# Editing a nanobody against a RelE/ParE family toxin

A tryptophan sits on a strand of this target, a type II toxin-antitoxin system RelE/ParE family toxin from Actinomycetes. Together with nearby nonpolar side chains and an arginine, it forms the site that our binder, a nanobody, is modelled to cover. All structures and binding effects here are computer predictions, not laboratory measurements.

Target sequence: MSDWTWEYNPDADNVVGDLPDLHRRDVEDLARRIAEAVGVRRIGHPFDIQESASGVKTHAEGSVMIWYQEDYRDDVVLILRVQHYLAPAAAPDRED

Starting nanobody: QVQLQESGGGLVQPGGSLRLSCAASGSISSFDAVGWYRQAPGKQREQVATIFNNGNTKYADSVKGRFTISRDNAKNTVYLQMNSLKPEDTAVYYCNAFRWSPAFGETNSWGQGTQVTVSS

Folding the sequences together gives this model.
Amino acid sequence: MSDWTWEYNPDADNVVGDLPDLHRRDVEDLARRIAEAVGVRRIGHPFDIQESASGVKTHAEGSVMIWYQEDYRDDVVLILRVQHYLAPAAAPDRED
Amino acid sequence: QVQLQESGGGLVQPGGSLRLSCAASGSISSFDAVGWYRQAPGKQREQVATIFNNGNTKYADSVKGRFTISRDNAKNTVYLQMNSLKPEDTAVYYCNAFRWSPAFGETNSWGQGTQVTVSS
């Protein structure tokens, strides 16, 4: 069984640098679950040099959408972009 | 470049219903998310409802249970069914279609907006 991992691409600052720590934990929990699911799905699939990666995929769960790519050469899920939807309305002016 | 045109706004009494339409000039299914935003006078634009490319939907808490977003890919149209309207729903409603890719970055398409007024 391949040990699929995940990572931010190009890096965490570019992908989730503007997120509060709690939201980052939610993203990283989701990324881990995506990598586990890919690893299960890819059991028994030999590496094919002509299919070294997926196209860009999306996953929407809760209030977050993740854009990712499956890298079959390195058995890694690349998290390319994260976006939150329907976050609470802009903070009330009195909160600052 | 995809263009969006909203329609279906108007004046309605509290408790009434309206259905907004957002017609796209191209394939709506090519976007990652399509949704409705609204802006009342003196307030910031807020998200109302979103439908994702996998068909999942999300709603602002203030409209949950009253509004329903749906999509018809054959007509390249997204709808917002608004029931049990309240004066607080008065706003200009905008359609947005969003796509991102590493090659092209963000694409945000906005309509011109349609006015919804809930008043006696």

Numbering is sequential along each chain and follows no antibody scheme. Of the nanobody's three binding loops, CDR1 meets target M65, W67 and Y85, CDR2 runs from target T58 and A60 to L86, and CDR3 covers target V56, W67, L80 and R81. Each variant is built on the best design so far and compared with it. Edited residues always belong to the binder.

## D32T and Y59V

D32 in CDR1 rests against target M65 and W67 and hydrogen-bonds to the latter, while Y59 in CDR2 only grazes target L86. Replacing both is computed to be strongly unfavorable, and no reliable pose emerges. Losing the aspartate's hydrogen bond is a plausible cause, but this pair cannot separate the edits.

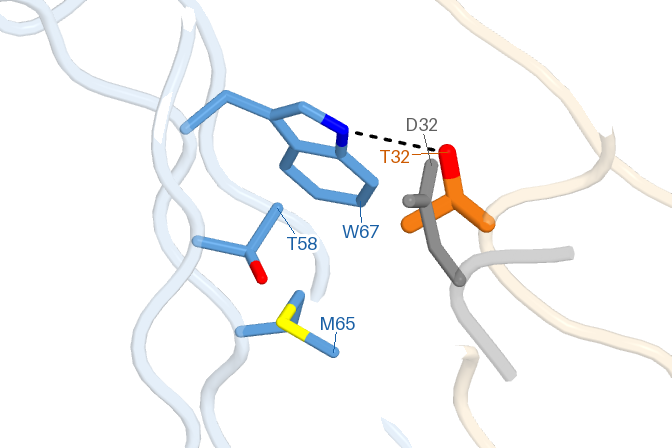
D32T near target T58, M65 and W67, with the old side chain gray, the new one orange and target residues blue. Only one of the repeated predictions is pictured each time, with dashes for its possible hydrogen bonds; the discussion ignores those that don't recur across predictions.

## F52Y and F98Y

F52 in CDR2 lies on target A60, M65 and Y85, and F98 in CDR3 on target W67 and Q83. Adding a hydroxyl to each ring is computed to be very unfavorable. The binder has no dependable placement, perhaps because one or both hydroxyls lack room or a polar partner.

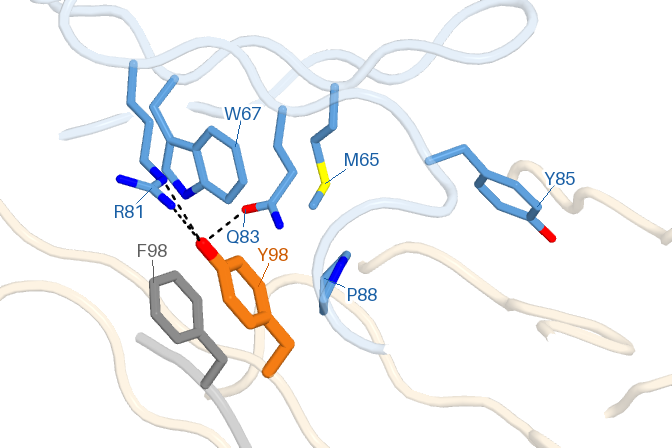
F98Y among target W67, R81, Q83 and Y85.

## W100F

W100 in CDR3 spans target W67, L80 and R81. The smaller ring is computed to be unfavorable. F100 keeps target W67 and R81 but loses L80, while binder F98 now reaches target R81. Tryptophan's broader face probably covers this patch better.

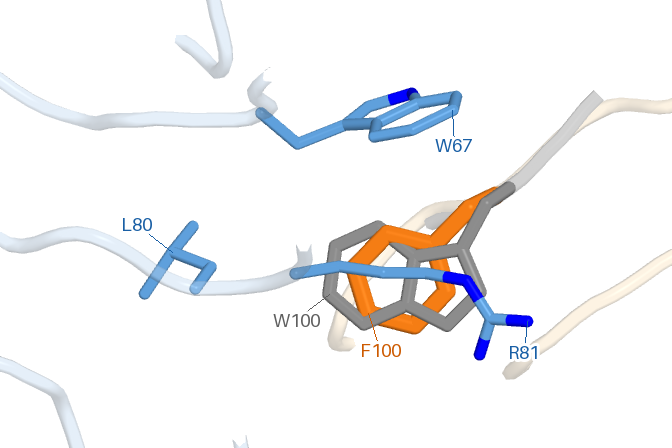
W100F beside target W67, L80 and R81.

## V34L

V34 in CDR1 has no consistent contact with the target. Leucine here is computed to be favorable, and V34L is carried forward. L34 makes no steady contact either, and binder E106 stops packing against target R81. The contacts do not explain the gain, which might come from packing within the nanobody.

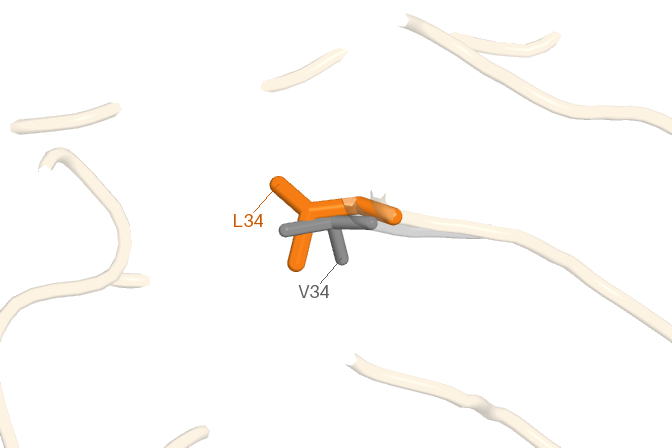
V34L, with no target residue close enough to be drawn.

## F52A and K58R

Both positions are in CDR2, where F52 covers target A60, M65 and Y85 and K58 now hydrogen-bonds to target S63. The variant is computed to be unfavorable. A52 hardly reaches the ring's former partners, while R58 lies against target S63, Y85 and L86. The pose shifts, and binder Q47 and T50 lose their packing on target Y85. The arginine probably cannot make up for the missing ring.

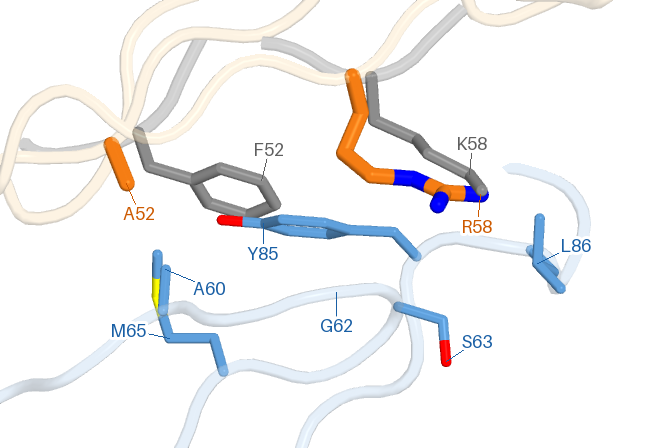
F52A and K58R near target A60, S63, M65, Y85 and L86.

## W100F with L34 present

In the best design so far, W100 touches target W67, L80 and R81, and also forms a backbone hydrogen bond with W67. Phenylalanine is again computed to be unfavorable. This time it keeps those packing partners, but the backbone bond disappears, as does one from binder N56 to the backbone of target A60. Loss of the L80 contact therefore cannot be the whole story, and the larger ring may also help seat the loop.

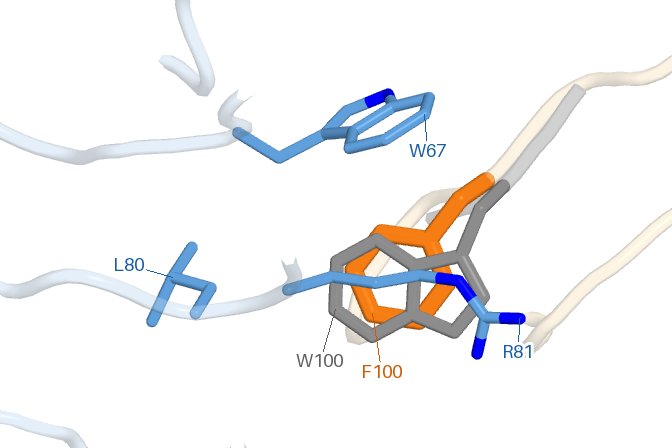
W100F against target W67, L80 and R81.

## D32G and F52Y

These edits remove the side chain that hydrogen-bonds to target W67 and add a hydroxyl to the ring on target A60, M65 and Y85. Together they are computed to be strongly unfavorable, leaving the pose uncertain. Either could be responsible, and glycine may also loosen CDR1.

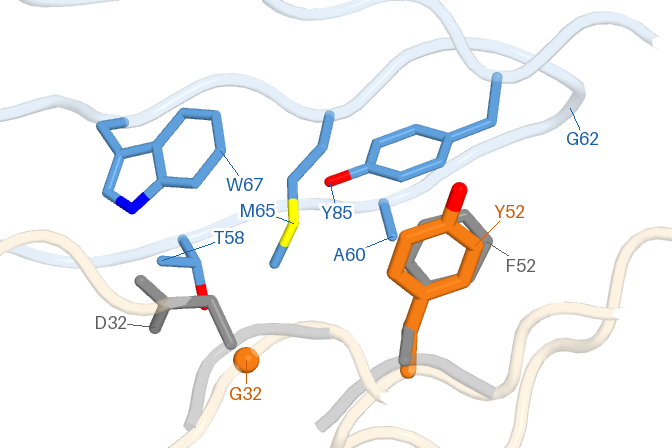
D32G and F52Y overlaid on the earlier pose, near target A60, M65, W67 and Y85.

## F52I and P102K

F52 bridges target A60, M65 and Y85, while P102 in CDR3 leans on target V56. The computed effect of this pair is highly unfavorable. I52 retains only target M65, and K102 trades target V56 for a hydrogen bond to Q69. Binder N56 and K58 lose their hydrogen bonds too. A branched aliphatic chain seems a poor substitute for the flat ring, though the lysine may share the blame.

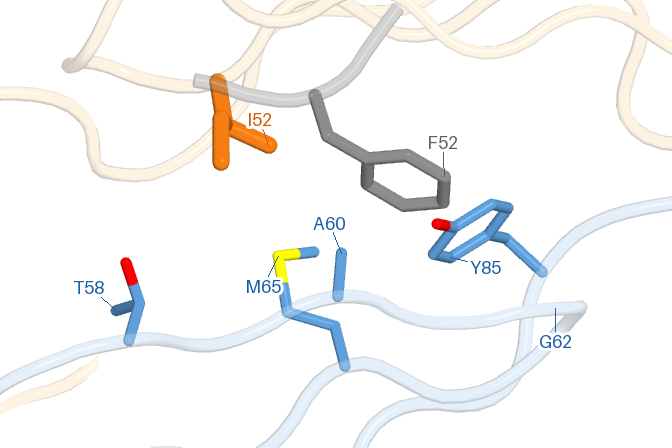
F52I beside target A60, M65 and Y85.

## N54D and F98K

N54 in CDR2 hydrogen-bonds to the backbone of target A60, and F98 rests on target W67 and Q83. Introducing both charges is computed to be strongly unfavorable, with no trustworthy pose. Aspartate lacks asparagine's side-chain donor, and lysine would replace aromatic packing with a positive charge near target R81. Either could do harm.

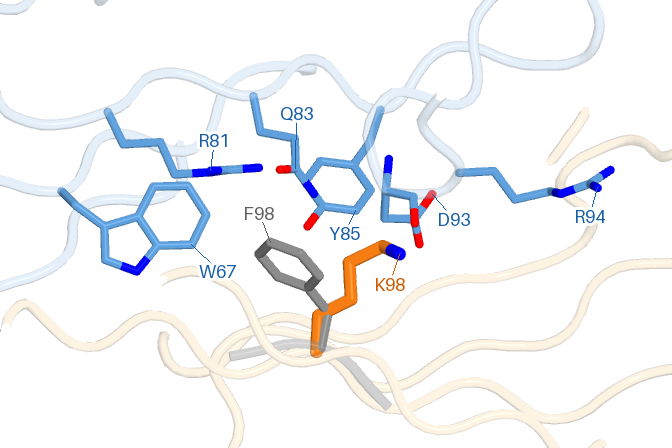
F98K overlaid on the earlier pose, near target W67, R81 and Q83.

## F98L and N108Y

F98 contacts target W67 and Q83, whereas N108, also in CDR3, has no steady partner. This variant is computed to be very unfavorable and finds no convincing placement. Leucine is still hydrophobic, so ring shape may matter at 98, although the added tyrosine clouds that inference.

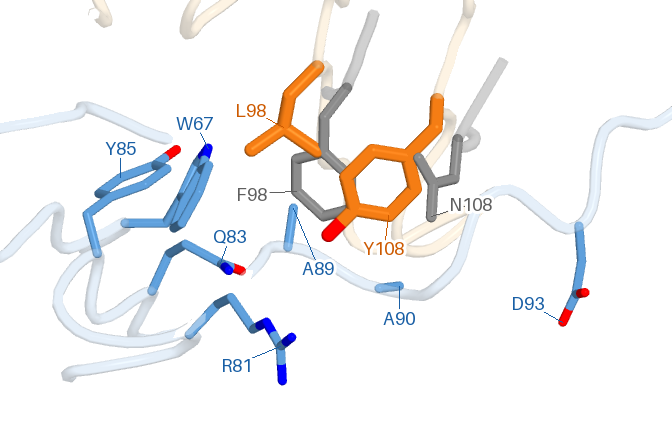
F98L and N108Y near target W67, R81, Q83 and Y85.

## K58V and F104R

K58 hydrogen-bonds to target S63, and F104 in CDR3 has no lasting target contact. The combination is computed to be favorable, so both edits join V34L. V58 packs against target S63, R104 remains without a steady partner, and binder E106 regains its packing on target R81. The lysine's hydrogen bond appears dispensable. A compact side chain may suit this edge, or arginine may suit solvent better than phenylalanine, but neither edit is tested alone.

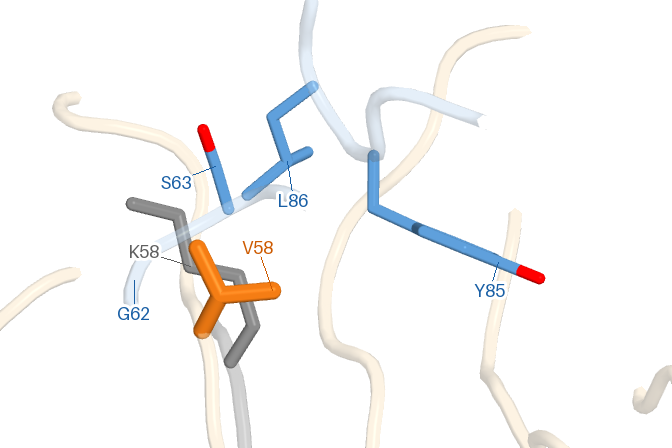
K58V near target G62, S63, Y85 and L86.

## Y59V

Y59 now makes no regular contact with the target. On its own, valine is computed to be about neutral and is not kept. V59 brushes target L86, and the backbone hydrogen bond between binder W100 and target W67 is lost. This points to D32T as the likelier culprit in the first variant, although the background has since changed.

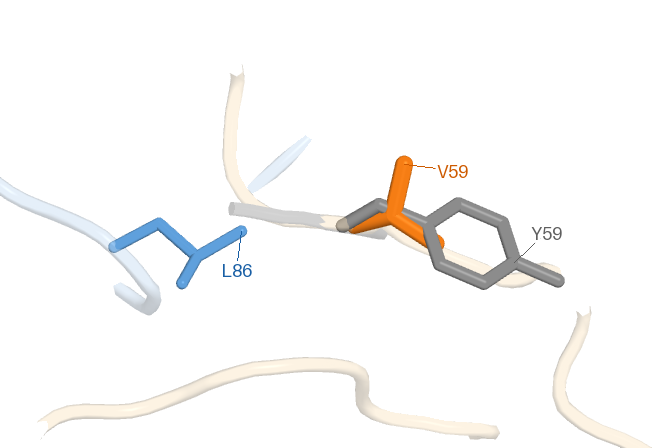
Y59V beside target L86.

## D32S and N56Y

D32 touches target M65 and hydrogen-bonds to W67, while N56 in CDR2 hydrogen-bonds to the backbone of target A60. Changing both is computed to be unfavorable. S32 only packs on target W67, and Y56 lies against target E61. Both hydrogen bonds are gone, and the new packing apparently does not repay them.

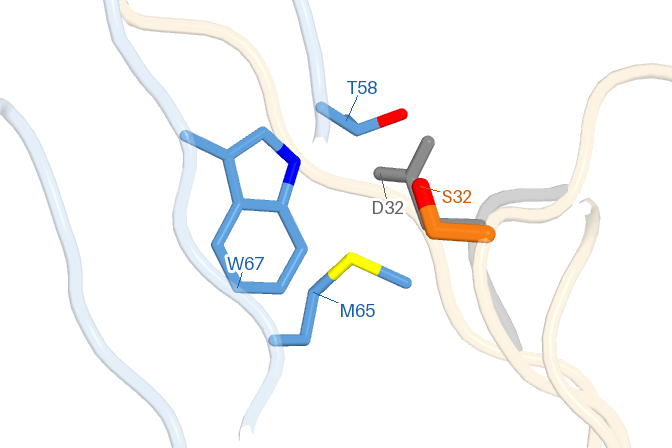
D32S near target T58, M65 and W67.

## T50W and F52W

In CDR2, T50 touches target Y85, and F52 contacts target A60, M65 and Y85. The two tryptophans are computed to be unfavorable. W50 stays on target Y85. W52 leaves it, lying on target A60, S63, V64 and M65 and hydrogen-bonding to the backbone of G62. The bulky rings may crowd each other, and a longer contact list need not mean a better fit.

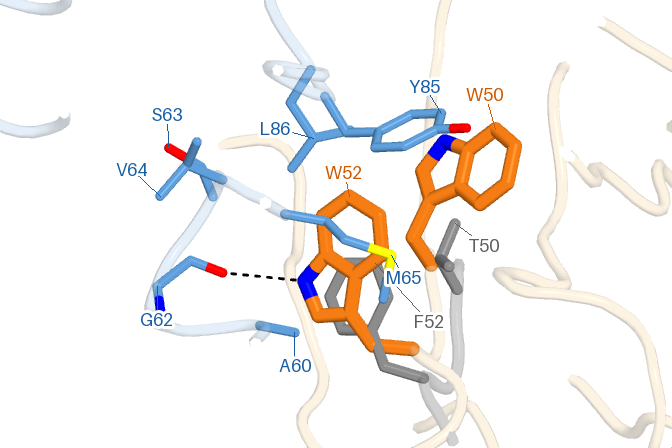
T50W and F52W among target A60, G62, S63, V64, M65 and Y85.

## F98W

Here the ring on target W67 and Q83 is enlarged with no accompanying edit. That alone is computed to be strongly unfavorable, and the model cannot place the binder with confidence. Since the tyrosine, lysine and leucine variants also lost their poses, this space probably fits phenylalanine closely.

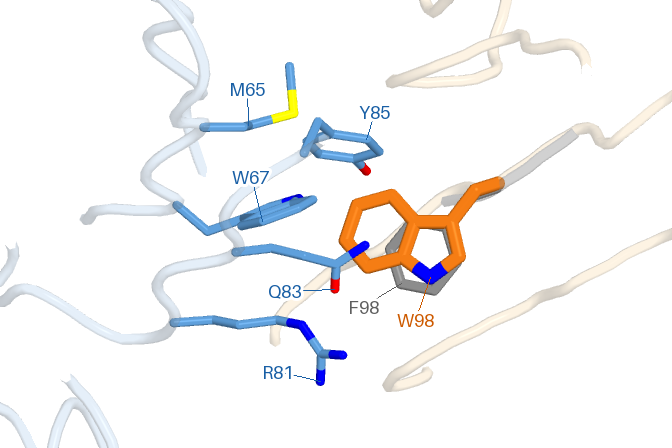
F98W overlaid on the earlier pose, near target W67, R81, Q83 and Y85.

## D32R and F98S

Both original residues contact target W67, with D32 also touching target M65 and F98 touching Q83. The result is computed to be highly unfavorable, with no reliable pose. Reversing one charge and removing a ring plausibly dismantles the setting around target W67.

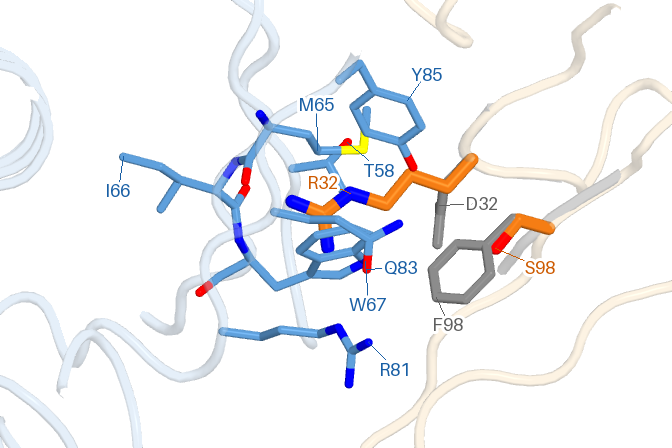
D32R and F98S overlaid on the earlier pose, near target M65, W67, R81 and Q83.

## A33V and P102G

A33 in CDR1 touches target Y85, and P102 rests on target V56. This pair is computed to be favorable, and both edits are kept. V33 stays on target Y85, while G102 scarcely meets target V56, which binder W100 now reaches. Binder F52 adds target S63. Some contacts lapse: binder D32 leaves target M65, binder F98 leaves target Q83, and binder N56 loses its hydrogen bond. Valine may fill the space more fully, or glycine may let CDR3 settle, but the credit cannot be divided.

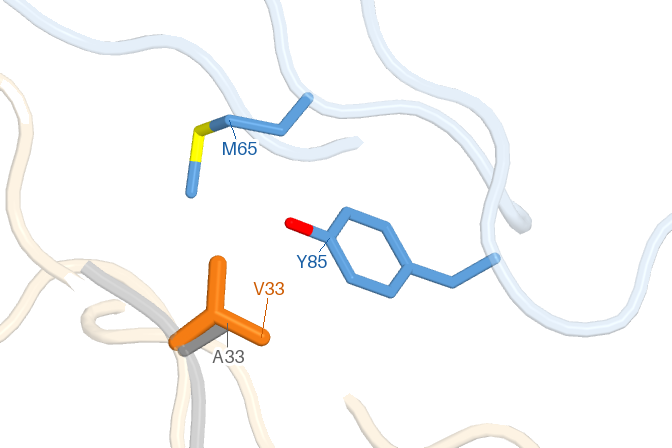
A33V beside target M65 and Y85.

## D32T and V33P

D32 packs against and hydrogen-bonds to target W67, and V33 sits on target Y85. Editing these neighbors is computed to be unfavorable. T32 moves to target T58 and M65, and P33 touches target M65 and Y85. The bond to target W67 is lost, as is the one from binder N53 to target T58. Threonine seems unable to fill the aspartate's role, and proline may also distort CDR1.

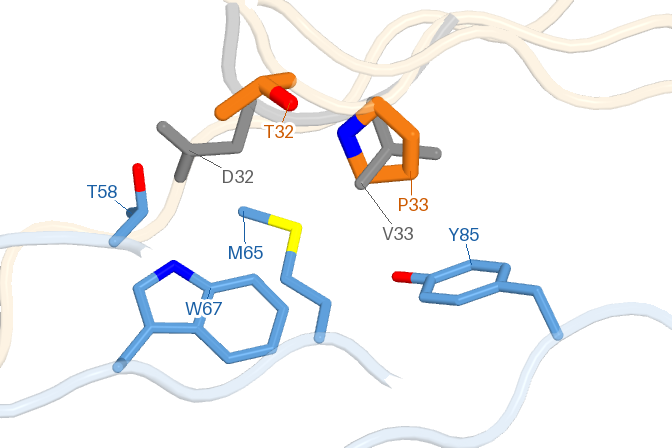
D32T and V33P near target T58, M65, W67 and Y85.

## The resulting design

The best design overall carries A33V, V34L, K58V, P102G and F104R. Its predicted binding is far more favorable than that of the start, and its interface is modelled with confidence.

Final nanobody: QVQLQESGGGLVQPGGSLRLSCAASGSISSFDVLGWYRQAPGKQREQVATIFNNGNTVYADSVKGRFTISRDNAKNTVYLQMNSLKPEDTAVYYCNAFRWSGARGETNSWGQGTQVTVSS

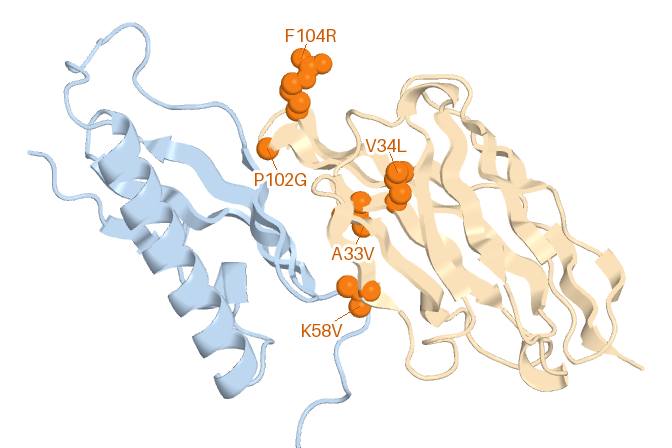
The final complex, with the target pale blue, the binder pale orange and side chains that differ from the start as orange spheres.

## What this target wants from a binder

The predictions favor surrounding target W67 with binder D32, F98 and W100: an aspartate to accept a hydrogen bond, a closely fitting phenylalanine, and a broad tryptophan that extends to target V56, L80 and R81. They also favor binder F52 across target A60, S63, M65 and Y85. Single edits support the choices at 98 and 100, while the evidence at 32 and 52 comes from pairs.

Around this core, the favored design places valines at binder 33, against target Y85, and at 58, against target S63 and L86. It has leucine at 34, glycine at 102 and arginine at 104, all with little or no direct contact. It keeps hydrogen bonds from binder Q47, N53 and N54 to target L86, T58 and A60 respectively, and a salt bridge between binder E106 and target R81, though none is tested alone.

The predictions argue against replacing binder D32, shrinking W100, or making the rings at 52 and 98 larger, smaller or more polar. The gains come from edits around those residues that leave them intact.